# Variants of a minibinder against a tail fiber assembly protein

The target, a tail fiber assembly protein from Enterobacteriaceae: MNTVIKEQKFFKDSAGVIFCIDIMEMNAESWGEEVQAGWQEISADEALLIANPPPTEEQLFEQVRAQKQALISEATAIIDPLKDALDGGYIDDADKPRLTEWQKYRYEVTKVDPGKPVWPPKPTE

The starting design, an 85-residue minibinder: SFNRVADQEVYNILDKELLEKFKDYSRSDLRKIVNDEKLLREFAREFFEENRGAVKFYLPDMSEKGGFRLVYNYVKDMLRYHLKQ

The predicted pose of the binder on its target:
């Protein structure tokens, strides 16, 4: 099919907006007509870097904070019904060590260092 | 994030739809459209709006400078190609 993309050309305008021209059989001799005034051709690698810059140190720390919160929330969802059953006096004896394991896990997650994260293993079911 | 490059799937969808749309026109009418910038833009606009829902997530965006420009150039190229056959 003559609309299969064979090559791509990348550009940025004066505002830094990235554009792509798809080159295929039917526009092989005419694709240059699509280039707008003020566009500067850039490599595909440069286009990707502009669109997806590496995470900053702050963004990396935030990723760890978000992971901590997600694991704490997951653990809390497991703990709460077991804690309710314990407090209500109707917990199965087999579930008491499971509650303790999840409580200990949640506590260990709160202690994870964002600068050098080492995640505790999740309890087994 | 860099998700503004058109997906090949957009051309797969548009090929089917544009060839079907050409059946509603004579070759003489298509020649008039491709040779008149205003008619071409109107034709491409109509085509873009007819297919907006189907191609929305495969285009760079739905803006004049992005998604519509891509569709306009595609329609122009397809008309030129079709009329050479």
């Amino acid at each position: 099919m003559n609309t299969v993309i064979k090559e791509q050309k990348f550009f940025k305008d004066s505002a830094g907006v990235i554009f792509c021209i798809d080159i295929m059989e039917m526009n092989a001799e005419s694709w240059g007509e699509e280039v707008q005034a003020g566009w500067q051709e850039i490599s595909a690698d440069e286009a990707l870097l502009i669109a997806n810059p590496p995470p900053t140190e702050e963004q990396l720390f935030e990723q760890v904070r978000a992971q901590k919160q997600a694991l704490i929330s997951e653990a809390t969802a497991i703990i709460d019904p077991l804690k309710d059953a314990l407090d209500g006096g109707y917990i199965d004896d087999a579930d008491k060590p499971r509650l303790t394991e999840w409580q200990k896990y949640r506590y260990e997650v709160t202690k994870v260092d964002p600068g050098k994260p080492v995640w505790p293993p999740k309890p087994t079911e | 994030s860099f998700n503004r490059v058109a997906d090949q799937e957009v051309y797969n969808i548009l090929d089917k739809e544009l060839l079907e749309k050409f059946k509603d026109y004579s070759r003489s009418d298509l020649r008039k459209i491709v040779n008149d910038e205003k008619l071409l833009r109107e034709f491409a606009r109509e085509f873009f709006e007819e297919n907006r829902g189907a191609v929305k997530f495969y285009l760079p965006d739905m803006s004049e400078k992005g998604g519509f420009r891509l569709v306009y150039n595609y329609v122009k190229d397809m008309l030129r190609y079709h009329l050479k056959q």

The site takes in the target's N-terminal stretch from Asn2 to Ile5, a nonpolar strand surface formed by Phe10, Ile18 and Cys20, and a loop bearing Met24 and Met26. Acidic side chains lie alongside: Asp22 on a strand, and Glu33 and Glu34 on a helix. The binder meets this surface with its opening loop and its first and fourth helices.

All structures and binding effects described here are computed predictions, not laboratory measurements. Each mutant is made from, and compared with, the best design so far, called the template.

1. The D77H mutant is predicted to bind less tightly than the template. In the binder's fourth helix, Asp77 rests against target Met26 and lies near the similarly charged Glu34. Removing that repulsion might seem helpful, but the histidine mutant cannot be placed reliably on the target, so contacts do not explain the loss. Asp77 stays.

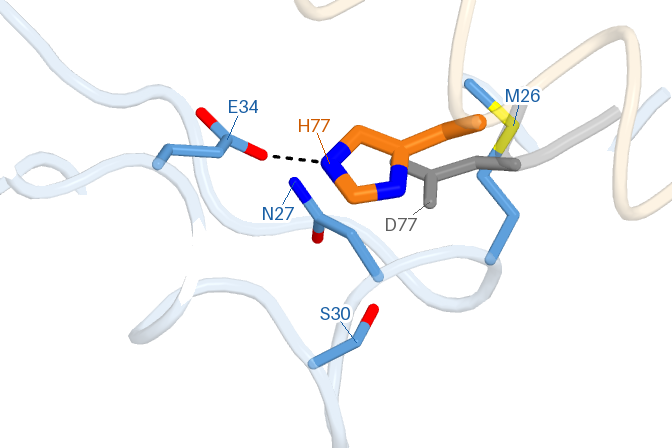
D77H, with the old side chain in gray, the new one in orange, and target Met26, Asn27, Ser30 and Glu34 in blue. Only one of the repeated predictions is pictured each time, with dashes for its possible hydrogen bonds; the text goes by what most predictions agree on, which may be fewer bonds.

2. In the modelled complex, F2L binds about as favorably as the template. Phe2, in the binder's opening loop, lies against target Phe10, Ile18, Ala47 and Ala51. Leucine finds no lasting contact, while binder Arg4 picks up target Ile18, which may offset some of the lost packing. The template is unchanged.

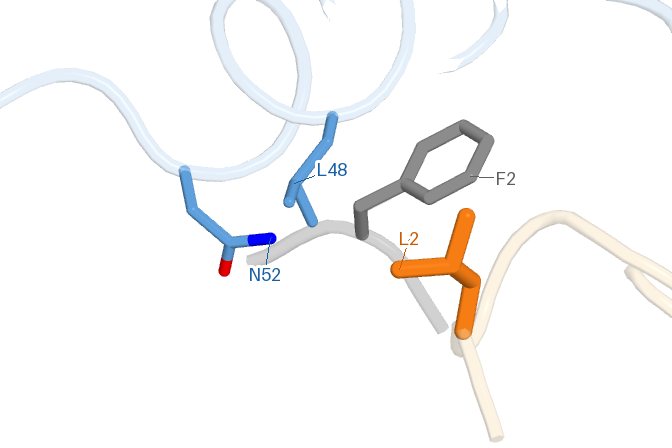
F2L near target Leu48 and Asn52, with the old binder overlaid on the new pose.

3. Should Y11I be made, recognition of the target is expected to deteriorate. Tyr11, in the binder's first helix, touches target Ile5, Asp22 and Met24 and hydrogen bonds to Asp22. The mutant has no dependable pose, but isoleucine is shorter and lacks a hydroxyl, so it plausibly cannot do both jobs. Tyr11 is kept.

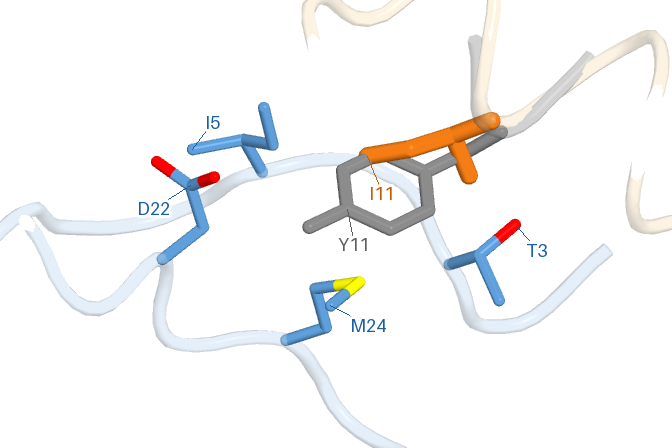
Y11I with target Thr3, Ile5, Asp22 and Met24.

4. The N73H mutant probably binds about as strongly as the template, according to the prediction. Asn73, in the binder's fourth helix, leans on target Glu34, and histidine does the same, so either polar side chain seems acceptable beside the acid. Binder Phe2 loses touch with target Phe10 at no evident cost. The substitution is not adopted.

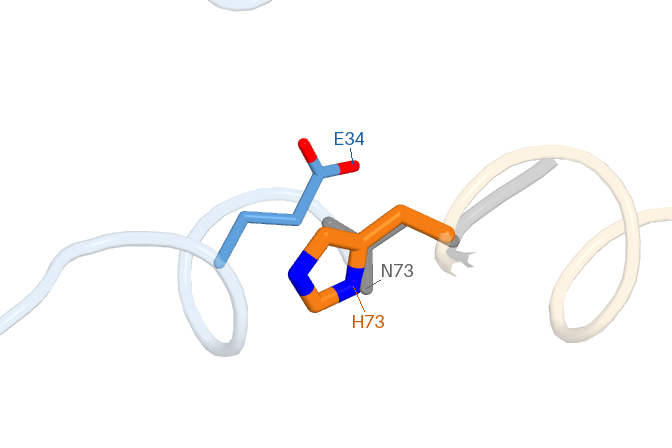
N73H beside target Glu34.

5. Carrying N73D, the design is predicted to be a weaker binder than the template. Aspartate still touches target Glu34 but brings a negative charge next to it. Since asparagine and histidine both serve here, repulsion is the likely cause. The interface also shifts elsewhere: binder Gln8 loses its packing against target Val4 and Ile5, binder Tyr81 trades packing on target Asn2 for Met1, and binder Asp15 gains a hydrogen bond to the backbone of target Thr3. Asn73 stays.

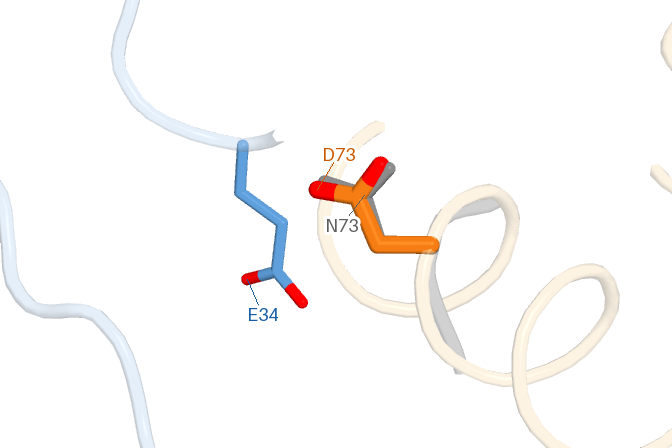
N73D beside target Glu34.

6. The Y74F mutant is computed to bind more tightly than the template. Tyr74, in the binder's fourth helix, contacts target Met26, whereas phenylalanine reaches both Met26 and Thr3. The two differ only by a hydroxyl, which is costly to bury without a partner, and removing it may let the ring settle between the two target residues. Y74F joins the template.

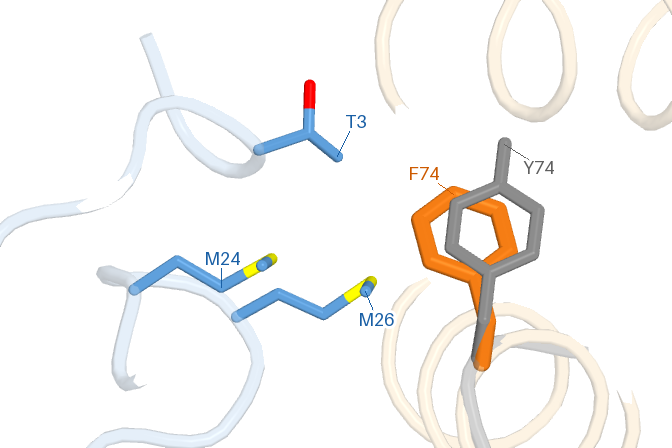
Y74F with target Thr3, Met24 and Met26.

7. Modelled on this new template, F2L binds about as favorably as its parent. The binder's loop residue Phe2 now rests only on target Ala51, and leucine merely grazes target Ile18. Exchanging one modest contact for another apparently matters little, and Phe2 remains.

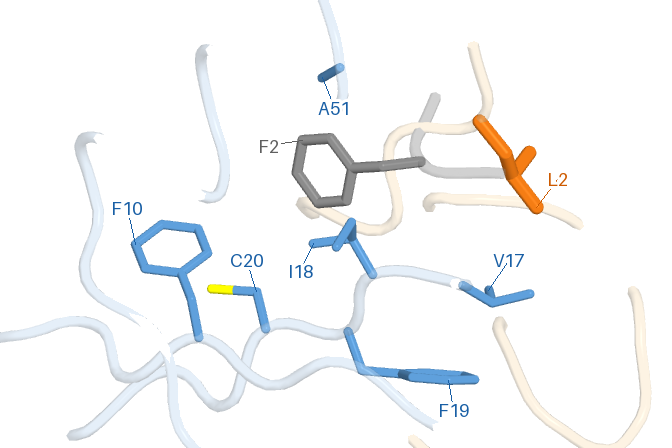
F2L with target Phe10, Val17, Ile18, Phe19, Cys20 and Ala51.

8. Should Q8R be made, predicted recognition of the target deteriorates sharply. From the binder's first helix, Gln8 hydrogen bonds to the backbone of target Thr3 and Ile5 and nestles against Val4 and Ile5. A glutamine amide can both donate and accept hydrogen bonds, which suits an exposed backbone. Arginine's longer side chain only donates, a possible reason for the drop, though the mutant yields no trustworthy pose to inspect. Gln8 is kept.

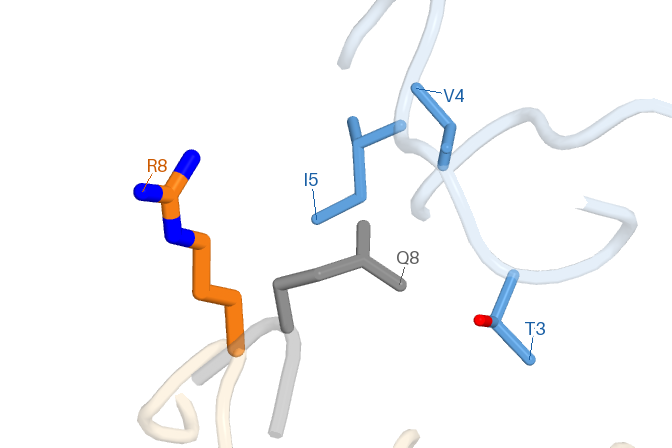
Q8R with target Thr3, Val4 and Ile5.

9. The Y11R mutant is expected to bind far less strongly than the template. Arginine in the binder's first helix could in principle pair with target Asp22, but it gives up the ring that spans target Ile5, Asp22 and Met24, and no reliable bound arrangement emerges. Together with Y11I, this suggests that neither opposite charge nor nonpolar bulk alone replaces tyrosine. The template stands.

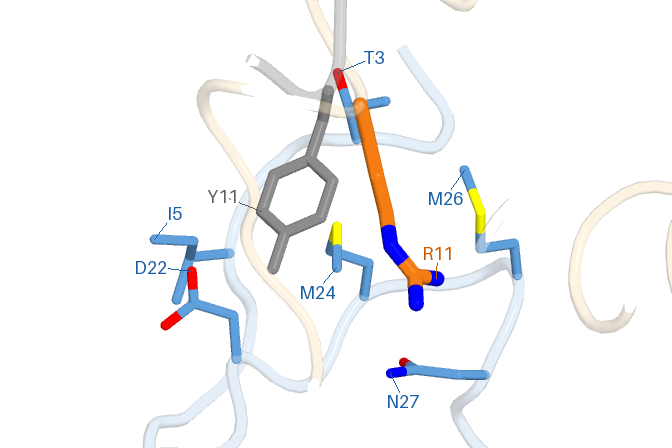
Y11R with target Thr3, Ile5, Asp22, Met24, Met26 and Asn27.

10. Carrying S1M, the binder is predicted to be little different from the template. Ser1, at the tip of the opening loop, has no persistent partner, while methionine reaches target Asn52. Binder Phe2 gains target Cys20, and binder Arg4 gains packing and a backbone hydrogen bond at target Ile5, but binder Val5 loses target Phe10 and Cys20. The gains and losses may cancel, and Ser1 stays.

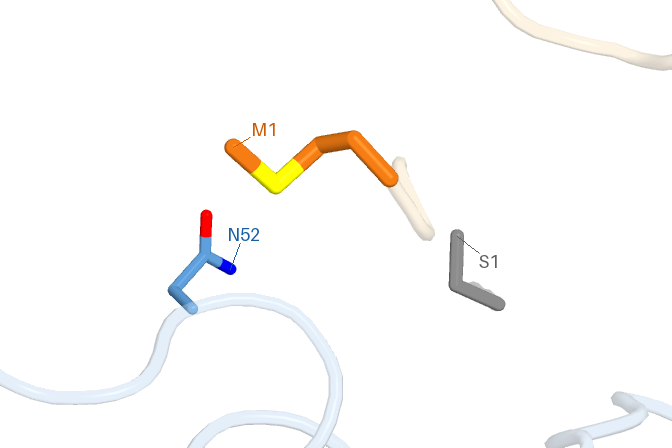
S1M near target Asn52, with the old binder overlaid on the new pose.

11. The Y81W mutant is predicted to bind more tightly than the template. Tyr81, late in the binder's fourth helix, lies against target Asn2 and Met26. Tryptophan keeps both and adds Glu25, so its broader ring probably covers more of this target loop. Y81W is carried forward with Y74F.

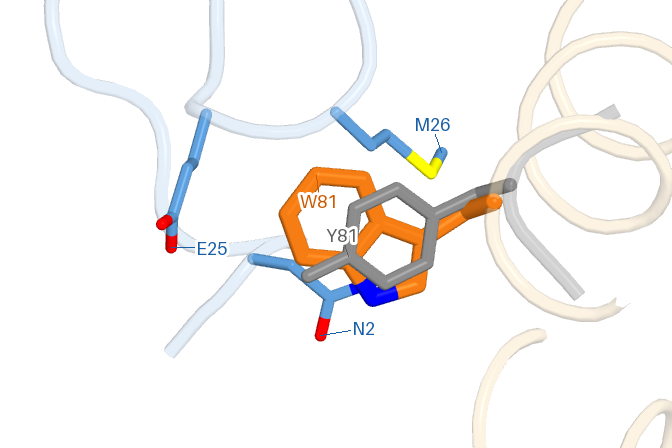
Y81W with target Asn2, Glu25 and Met26.

12. In the computed complex, R80L binds less favorably than the template. Arg80, in the binder's fourth helix, forms a salt bridge with target Glu33. Leucine has neither the charge nor the reach and makes no stable contact with the target, so the missing ion pair likely accounts for the decline. Arg80 is retained.

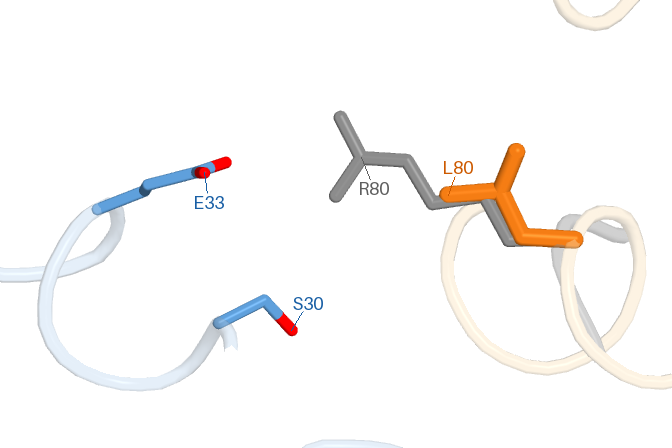
R80L with target Ser30 and Glu33.

13. Should F74G be made, recognition of the target is expected to fall steeply. Glycine leaves nothing to fill the ring's place against target Thr3 and Met26, and it may also loosen the binder's fourth helix. Nearby, binder Gln8 loses target Val4, binder Asp15 loses its hydrogen bond to target Thr3, and binder Trp81 moves from target Asn2 to Met1. A new hydrogen bond from binder Asn12 to target Thr3 evidently does not compensate. Phe74 stays.

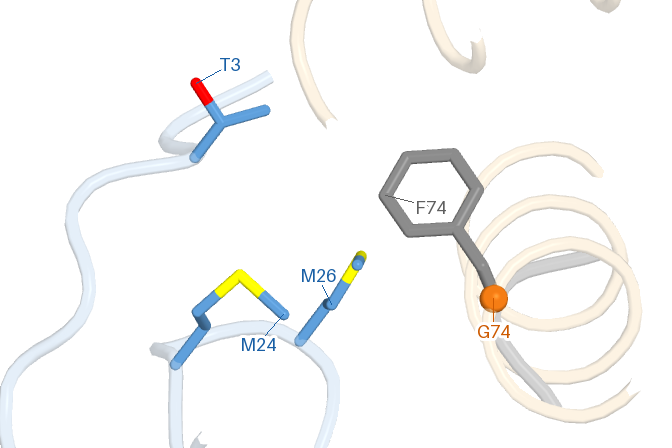
F74G with target Thr3, Met24 and Met26.

14. The D7R mutant probably binds more strongly than the template, as modelled. Asp7, in the binder's first helix, has no consistent contact with the target. Arginine forms a salt bridge with target Asp22, hydrogen bonds to the backbone of Cys20 and lies against both, so its length and positive charge seem well matched to this strand. Binder Phe2 also gains packing on target Phe10 and Ile18, and its backbone hydrogen bonds to target Gln8. D7R enters the template.

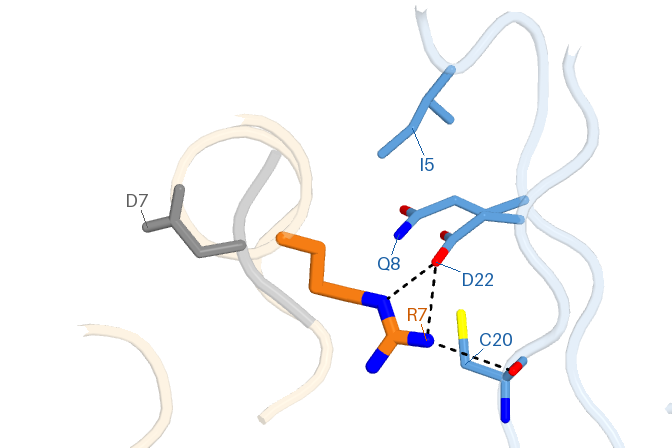
D7R with target Ile5, Gln8, Cys20 and Asp22.

15. Carrying Y11E, the design is expected to be a weaker binder than the template. Glutamate at this first-helix position still touches target Ile5, Asp22 and Met24, but tyrosine's hydrogen bond to Asp22 gives way to two neighboring negative charges. Binder Asn73 also loses a hydrogen bond to target Glu34. Repulsion probably adds to the loss of the ring and hydroxyl that all three replacements share. Tyr11 remains.

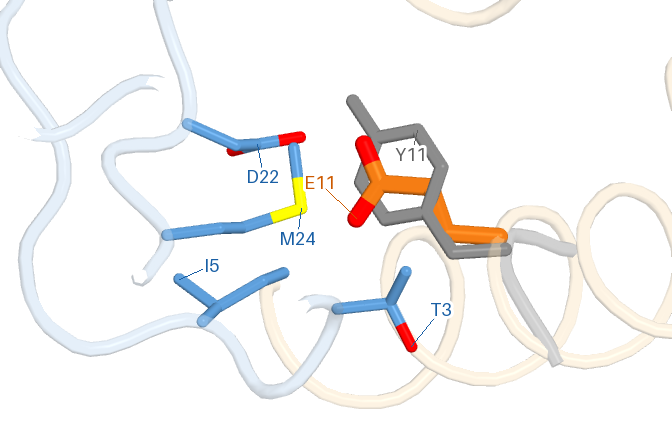
Y11E with target Thr3, Ile5, Asp22 and Met24.

16. Modelled with Arg7 in place, F2L binds about as favorably as the template. Here the binder's Phe2 contacts target Phe10, Ile18 and Cys20, with a hydrogen bond from its backbone to target Gln8. Leucine loses that bond but covers Phe10, Ile18 and Ala47. The loop appears able to accommodate either nonpolar side chain, and Phe2 is kept.

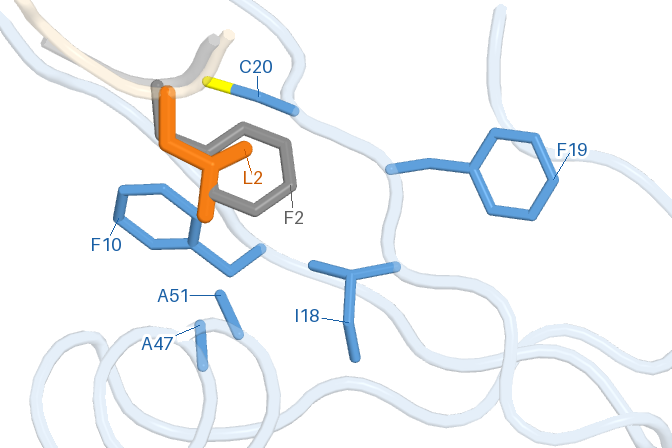
F2L with target Phe10, Ile18, Phe19, Cys20, Ala47 and Ala51.

The best design overall is D7R+Y74F+Y81W. It is predicted to bind far better than the starting design, and its interface is modelled with confidence.

Its sequence: SFNRVARQEVYNILDKELLEKFKDYSRSDLRKIVNDEKLLREFAREFFEENRGAVKFYLPDMSEKGGFRLVYNFVKDMLRWHLKQ

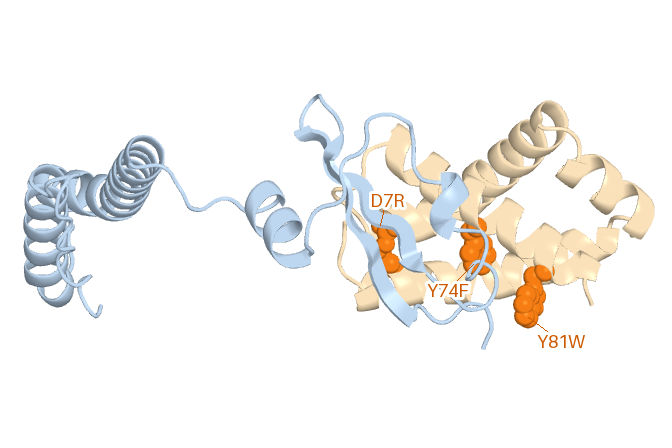
The whole final complex, with the target in pale blue, the binder in pale orange and the side chains of D7R+Y74F+Y81W as orange spheres.

The predictions favor a binder that holds this target with two helices. On the first, they favor a long, positive side chain at position 7 to reach target Asp22 and the Cys20 backbone, glutamine at 8 to pair with the backbone of target Thr3 and Ile5, and tyrosine at 11 to combine packing with a hydrogen bond to target Asp22. On the fourth, they favor aromatic rings around target Met26, with phenylalanine at 74 and tryptophan at 81 each preferred to tyrosine, and arginine at 80 opposite target Glu33.

The substitutions tried at binder positions 1 and 2 make little predicted difference, and position 73 accepts asparagine or histidine. The models weigh most heavily against arginine at 8 or 11 and glycine at 74, and also disfavor isoleucine or glutamate at 11, aspartate at 73 and leucine at 80. Charge alone is an incomplete guide, since binder Asp77 is preferred to histidine despite its acidic neighbor. Positive charge is favored where it can reach a target acid without displacing a well-fitted ring or amide.